The target was the tellurite resistance protein TerB from Halomonas.

Target sequence: MIDSIQRFFNDFMVTEAGGKAATAPTLELATAALLFEVARADYHLDDSEVALLRDQLRRRFALEETDLDELLRLAREEAESAVDHYQFVSLVKEHFDYAQRCELVRMMWSLSLADGEQHHLEEHRIRRLAELLHVSHSDFIRAKLQVQEGTAD

Starting nanobody, numbered sequentially: QVQLVETGGGLVQAGGSLRLSCAASGSISSINSYGWFRQAPGKEREFVATILSYNGNTYYADSVKGRFTISRDNGKNMVYLQMHSLKPEDTAIYYCAASLFSAKDYSVWYNYWGQGTQVTVSS

This is the structural model for those sequences.
């Protein structure tokens, strides 16, 4: 499965000639990296937080478990080593439409609110990311309310 | 940009079969999944099936599993939905969709949509 993900990145070079701007592994990678950014706002990630993040991706994307494992490993490595988070924000701004950016913010809230702890630092991080992604304040709040009502999946 | 055109809809009796086709054109090398959704009158659009471009893996809604098959041709510009054992509950407008993501059943992750084709299953 690693070869399948790496093959997608190699297709990116051919896709530039064929009009493709980014591959699905790249966009899912950016998604996961921004979710890790929220989750680790005030301490190291533990296995339970990684499991919640994994569940968010599994529910939204058609990824086999081994592909999901590799995506999360790469996303964690990128998020921990990245000095400039704006590369992932730029990919999202370029390739996600507004509704998709709102869904990403909803995923951030789902991750943050799942255990009911450490809310204030994570909330500040989600707000800052939503602003960078040009998600309106009203939709930022609406996303939170939707997750609290248990309707976000 | 990607354009999707569905064909193959029509009237069929319960228990019958029908094959929907979706012709994709444009920047289709950028597409990582194709899906079928459907919408009955007065209801929300619901997921039917998806196929991943790079490995061919498929996913189905529980309501159609075992009866419907999503597939692609060798040229990778046609997507099909083969429907068997059709029920009146399958009556809907069927939409082909394409995604830059490895999309599943959340319609928000599909970037391009066809205009739809009507399927009517009479009892």
């Amino acid at each position: 499965m690693i070869d399948s993900i790496q093959r997608f990145f190699n297709d990116f070079m051919v896709t530039e000639a064929g009009g493709k701007a980014a591959t699905a592994p790249t966009l899912e990678l950016a998604t996961a990296a921004l979710l890790f950014e929220v989750a680790r706002a005030d301490y190291h990630l533990d296995d339970s937080e990684v499991a919640l993040l994994r569940d968010q991706l599994r529910r939204r994307f058609a990824l086999e478990e081994t592909d999901l494992d590799e995506l999360l490993r790469l996303a964690r490595e990128e998020a921990e080593s990245a000095v400039d988070h704006y590369q992932f924000v730029s990919l999202v701004k370029e390739h996600f439409d507004y509704a998709q950016r709102c869904e990403l913010v909803r995923m951030m809230w789902s991750l943050s609110l799942a255990d009911g702890e450490q809310h204030h630092l994570e909330e500040h991080r989600i707000r800052r990311l939503a602003e960078l992604l040009h998600v309106s304040h009203s939709d930022f709040i609406r996303a939170k309310l939707q997750v609290q009502e248990g309707t976000a999946d | 940009q990607v354009q999707l055109v569905e064909t193959g809809g029509g009237l069929v009796q319960a228990g019958g079969s029908l094959r929907l086709s979706c012709a994709a054109s444009g920047s289709i090398s950028s597409i990582n999944s194709y899906g079928w959704f459907r919408q009955a009158p007065g209801k929300e659009r619901e997921f039917v099936a998806t196929i991943l471009s790079y490995n061919g893996n498929t996913y189905y809604a529980d309501s159609v599993k075992g009866r419907f098959t999503i597939s692609r041709d060798n040229g990778k510009n046609m997507v099909y939905l083969q429907m068997h054992s059709l029920k009146p509950e399958d009556t809907a407008i069927y939409y082909c969709a394409a995604s830059l993501f490895s999309a599943k059943d959340y319609s928000v992750w599909y970037n391009y949509w066809g205009q739809g084709t009507q399927v009517t299953v009479s009892s």

All structures and binding outcomes here were predicted computationally rather than measured.

## Variant 1

With binder replacements Ser29→Asn, Leu52→Gly and Tyr106→Thr present, the predicted hold loosened sharply. No reliable binding arrangement emerged. Leu52 in CDR2 had rested on target Ala62, and Tyr106 in CDR3 on target Arg60, so shrinking both may have removed needed support. Ser29 had made no lasting contact.

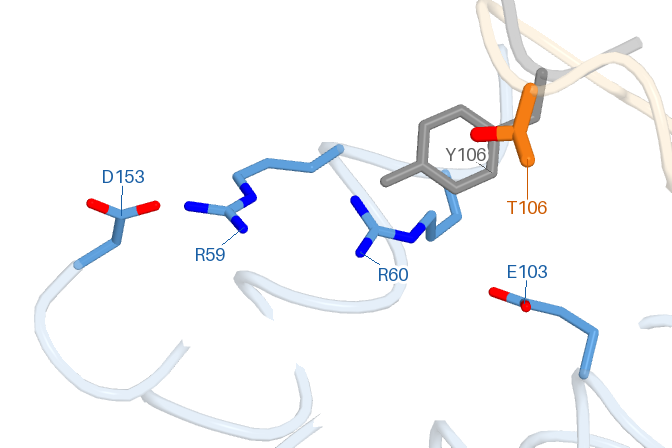
Binder Tyr106→Thr with target Arg59, Arg60 and Glu103, showing the old side chain in gray, the new in orange and target residues in blue. Throughout, dashed lines are the polar contacts of just the one model drawn; the text counts only contacts that most of the models share.

## Variant 2

The Tyr59→Arg, Asp105→Tyr variant underperformed the running best in prediction. In CDR2, Tyr59 had packed against target Ala62, whereas arginine only grazed that loop, perhaps lacking the ring's broad face. Either residue at CDR3 position 105 merely brushed target Arg59. New contacts elsewhere did not compensate.

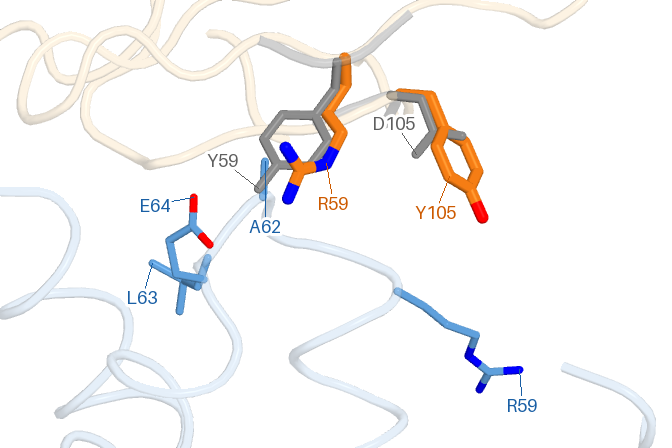
Tyr59→Arg and Asp105→Tyr with target Arg59, Ala62, Leu63 and Glu64.

## Variant 3

For Leu52→Met, Ser102→Phe and Tyr106→Lys, predicted binding deteriorated greatly. The binder could not be placed confidently. Its Ser102 backbone had hydrogen-bonded to target Glu28 and the backbone of target Ala62, a close approach that phenylalanine might obstruct. Lysine also risked repulsion from target Arg60.

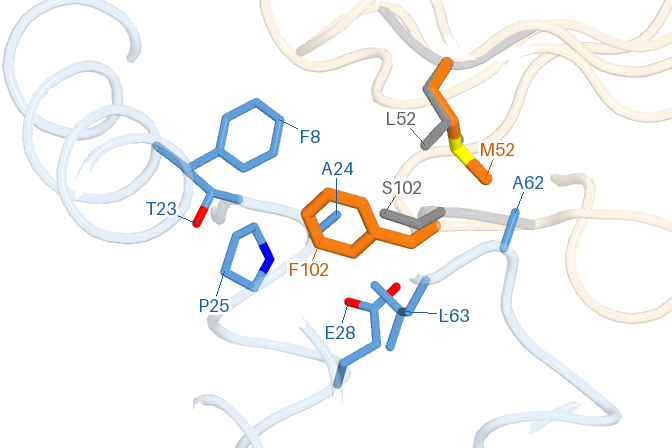
Ser102→Phe and Leu52→Met overlaid on the earlier pose, with target Glu28, Ala62 and Leu63.

## Variant 4

Leu52→Met, Leu100→Phe and Tyr106→Ala left the modelled hold much looser, with no dependable pose. Alanine removed the ring that had lain against target Arg60, while phenylalanine enlarged a CDR3 residue that only skirted target Leu27 and His95. Binder positions 52 and 106 had again changed together, so their effects remained entangled.

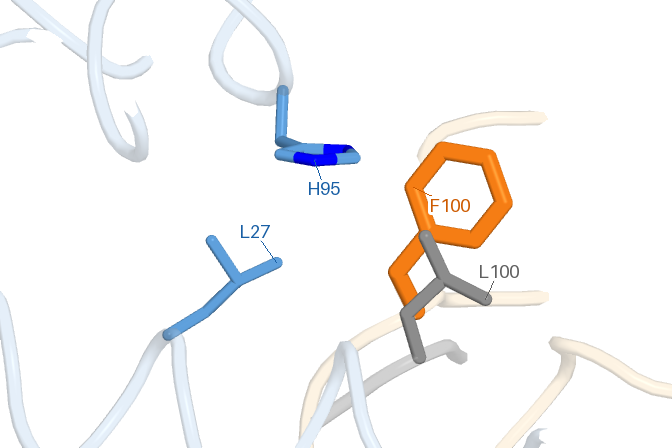
Leu100→Phe with target Leu27 and His95.

## Variant 5

Ser30→Gly with Tyr54→Gly was a predicted loss for binding. Tyr54 in CDR2 had hydrogen-bonded to Asp67 on a target helix, and glycine kept no stable contact. Since CDR1 position 30 was disengaged before and after, losing the tyrosine was the likelier cause.

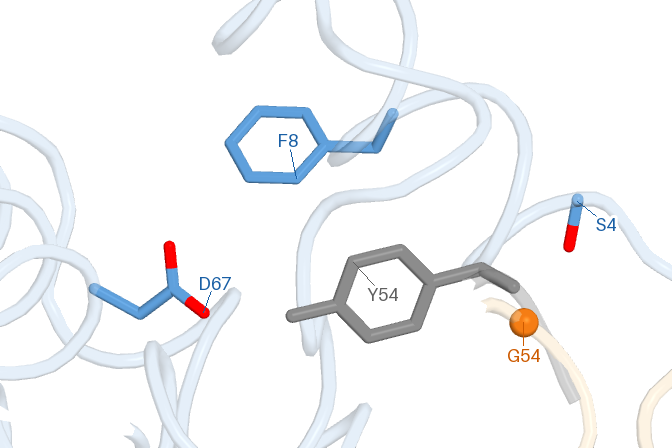
Tyr54→Gly with target Ser4, Phe8 and Asp67.

## Variant 6

Introducing Leu52→Lys, Tyr54→Ile and Leu100→Gln gave far weaker predicted binding. No convincing complex formed. Lysine brought charge to a nonpolar contact with target Ala62, and isoleucine had no hydroxyl to offer target Asp67. Either could have mattered, as could the polar replacement at the marginal binder position 100.

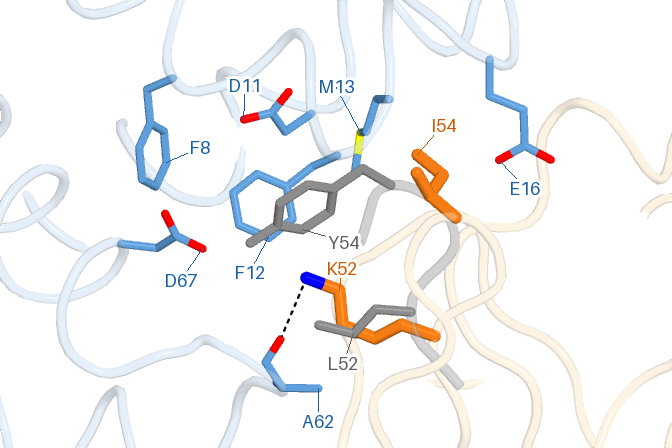
Tyr54→Ile and Leu52→Lys with target Phe8, Phe12, Ala62 and Asp67.

## Variant 7

With Ser30→Gly, Tyr54→His and Tyr59→Asp present, the computed hold loosened. Histidine can donate a hydrogen bond but did not engage target Asp67, possibly because it is shorter than tyrosine. Aspartate lost the packing on target Ala62, and binder position 30 stayed disengaged.

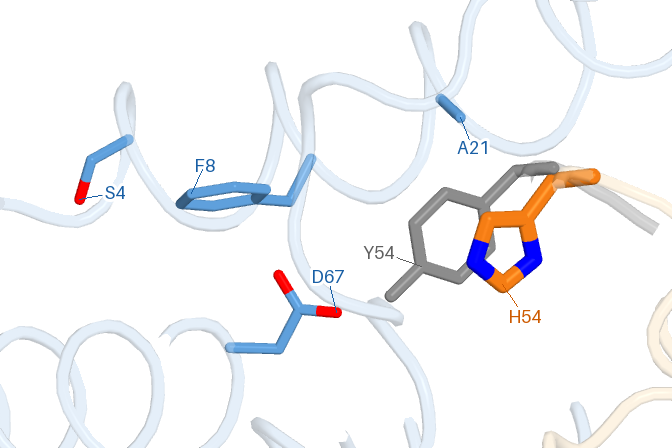
Tyr54→His with target Phe8, Ala21 and Asp67.

## Variant 8

The Tyr54→Thr, Val108→Tyr variant was predicted to fall far short of the running best. Its placement was unresolved. Val108 in CDR3 had nestled against helical target residues Ala99, Gln100 and Glu103, with its backbone hydrogen-bonded to Gln100. Tyrosine may have been too bulky there, and threonine too short to reach target Asp67.

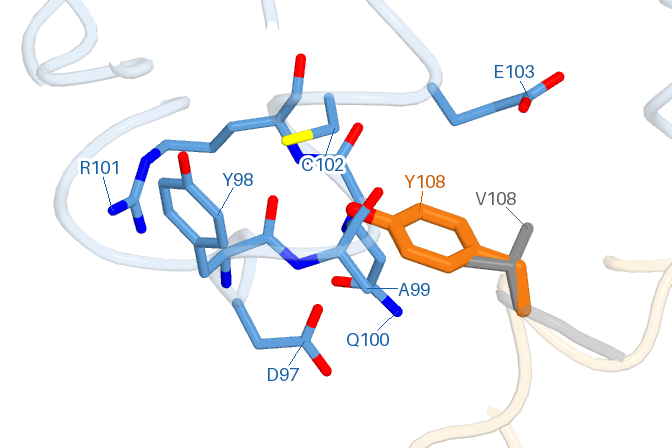
Val108→Tyr overlaid on the earlier pose, with target Ala99, Gln100 and Glu103.

## Variant 9

For Ser30→Arg, Phe101→Leu and Lys104→Tyr, predicted binding persisted about unchanged, and the replacements were not kept. In CDR3, Leu101 retained phenylalanine's packing on target Leu27, Glu28, Phe61 and Phe96, though not Gln100, suggesting that a ring was unnecessary. Tyr104 still lay on target Phe61 and Ala62 but lost lysine's hydrogen bond to the target Arg58 backbone. Binder Arg30 found no partner, while Ser102 and Asn111 gained hydrogen bonds to target Glu28 and Gln100, respectively.

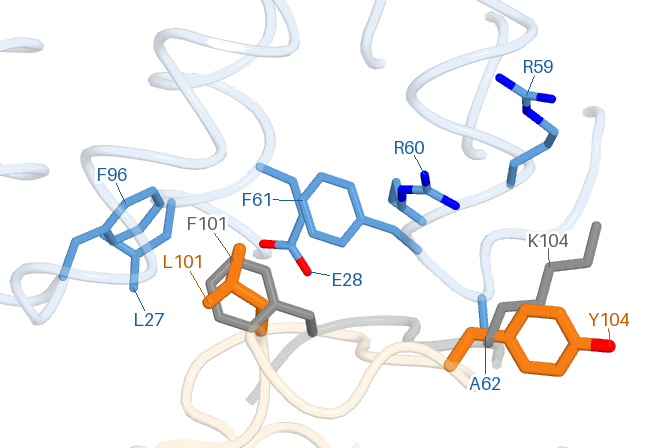
Phe101→Leu and Lys104→Tyr with target Leu27, Glu28, Phe61, Ala62 and Phe96.

## Variant 10

Ile31→Met, Phe101→Val and Ser102→Val left the predicted hold tighter, and this variant became the running best. Binder Val102 preserved serine's backbone hydrogen bonds and added packing on target Ala62 and Leu63, a plausible benefit of a compact nonpolar side chain. Val101 still covered target Leu27, Glu28, Phe61 and Phe96, while position 31 in CDR1 remained disengaged. Binder Asn111 gained a hydrogen bond to target Gln100, and Lys104 lost its bond to target Arg58. No replacement could be credited alone.

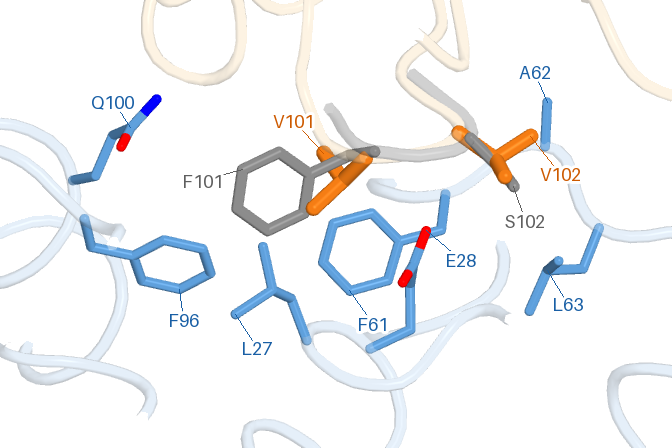
Phe101→Val and Ser102→Val with target Leu27, Glu28, Phe61, Ala62, Leu63 and Phe96.

## Variant 11

Val101→Phe, Val108→Glu and Asn111→Asp amounted to a large predicted loss for binding. No trustworthy pose remained. Phenylalanine had fitted the starting design, making the new acids more suspect. Binder Glu108 would have approached the like-charged target Glu103, and Asp111 lacked the amide of the asparagine that had bonded to target Gln100.

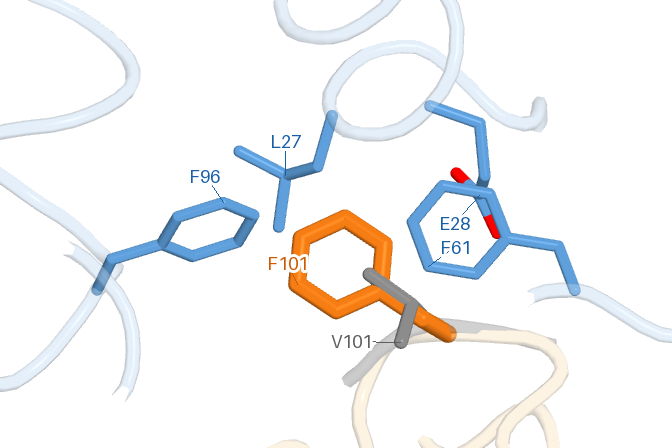
Val101→Phe overlaid on the earlier pose, with target Leu27, Glu28, Phe61 and Phe96.

## Variant 12

Introducing Leu52→Tyr, Asn57→Pro and Asn111→Asp weakened predicted binding severely. The binder found no well-defined position. Proline could not reproduce the hydrogen bond from Asn57 to target Glu64 and may have distorted CDR2. Tyrosine might have crowded target Ala62, while aspartate again altered the partner of target Gln100.

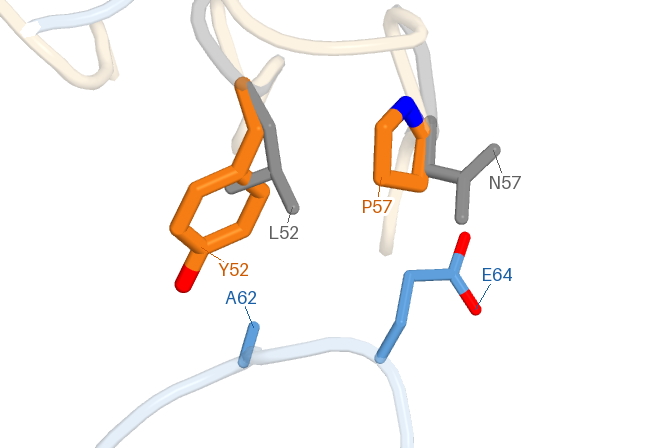
Leu52→Tyr and Asn57→Pro overlaid on the earlier pose, with target Ala62 and Glu64.

## Variant 13

With Leu52→Val, Val101→Lys and Asn111→Tyr present, the modelled hold loosened drastically. Docking was uncertain. Lysine put a charge into the largely hydrophobic patch around target Leu27, Phe61 and Phe96, which probably suited it poorly despite nearby Glu28. The binder's contacts with target Ala62 and Gln100 were also put at risk.

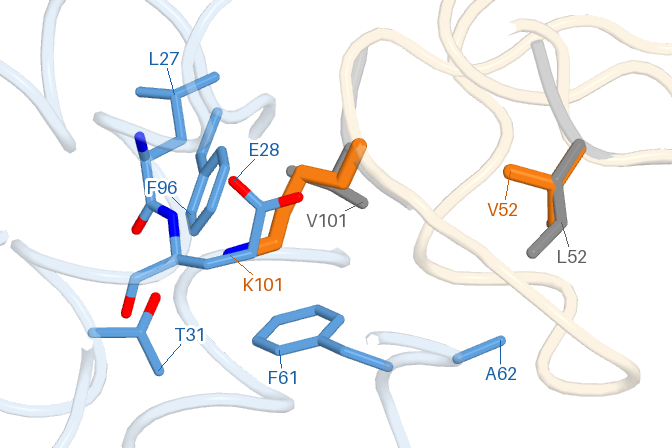
Val101→Lys and Leu52→Val overlaid on the earlier pose, with target Leu27, Glu28, Phe61, Ala62 and Phe96.

## Variant 14

The Ser53→Leu, Tyr110→Trp variant outperformed the running best in prediction and took its place. Position 53 in CDR2 went from brushing target Ala22 to brushing Thr23, and either ring at CDR3 position 110 only grazed target Gln100. Those contacts did not explain the gain. Binder Leu100 now packed on target His95, and Val102 on target Glu28, so the loops may have settled more snugly.

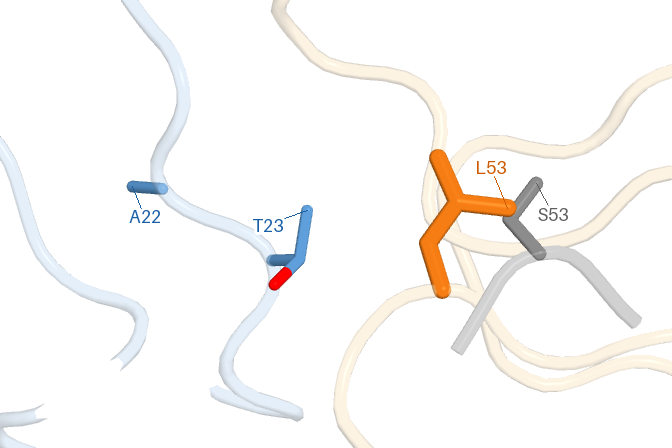
Ser53→Leu with target Ala22 and Thr23.

## Variant 15

For the reversions Met31→Ile, Val102→Ser and Trp110→Tyr, predicted binding deteriorated. Serine kept the backbone hydrogen bonds but lost valine's packing on target Glu28 and Leu63. Binder position 31 gave up only a faint touch on target Thr23, and position 110 still grazed target Gln100. This supported a role for Val102 without isolating it.

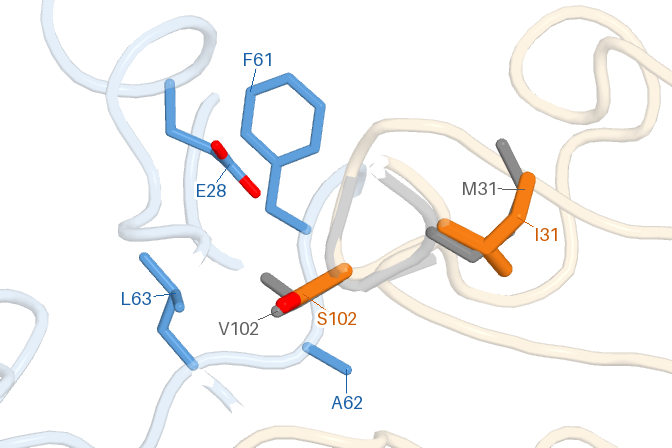
Val102→Ser and Met31→Ile with target Glu28, Phe61, Ala62 and Leu63.

## Variant 16

Met31→Glu and Tyr54→Glu left the predicted hold far looser than that of the running best, with no credible pose. By then, binder Tyr54 packed on target Phe9, Thr23, Pro25 and Asp67 while hydrogen-bonding to Asp67. Glutamate removed the ring and probably set one acid against another. Binder Met31 had been only peripheral.

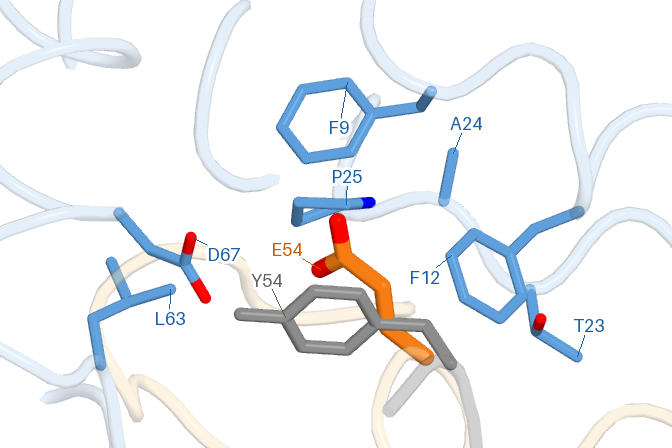
Tyr54→Glu overlaid on the earlier pose, with target Phe9, Thr23, Pro25 and Asp67.

## What the predictions favored

The best design overall was variant 14, carrying Ile31→Met, Ser53→Leu, Phe101→Val, Ser102→Val and Tyr110→Trp. It had a confidently modelled interface and was predicted to bind far better than the start.

Final sequence: QVQLVETGGGLVQAGGSLRLSCAASGSISSMNSYGWFRQAPGKEREFVATILLYNGNTYYADSVKGRFTISRDNGKNMVYLQMHSLKPEDTAIYYCAASLVVAKDYSVWWNYWGQGTQVTVSS

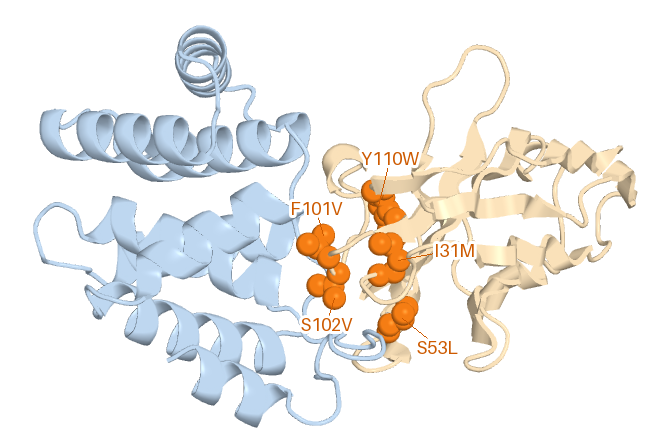
The whole final complex, with the target pale blue, the binder pale orange and side chains differing from the start as orange spheres.

In CDR3, the predictions favored a nonpolar residue at 101 against target Leu27, Phe61 and Phe96, with valine sufficient. They also favored a compact hydrophobe at 102, its backbone bonded to target Glu28 and Ala62. Binder Tyr106 lay on target Arg60, and Val108 and Asn111 engaged target Gln100. Binder Trp109, never replaced, spanned target Arg60, Phe61, Phe96, Gln100 and Glu103.

In CDR2, the favored arrangement was Leu52 and Tyr59 against target Ala62, with Tyr54 and Asn57 hydrogen-bonding to target Asp67 and Glu64, respectively. From CDR1, the unchanged Asn32 met target Thr23 and the Ala24 backbone.

Every variant that replaced binder Leu52, Tyr54, Tyr59, Tyr106, Val108 or Asn111 fared worse, although none changed just one residue. With that caveat, the predictions favored keeping those side chains and avoiding large rings at 102 and 108, positive charge at 101, and acids facing target Asp67 or Glu103.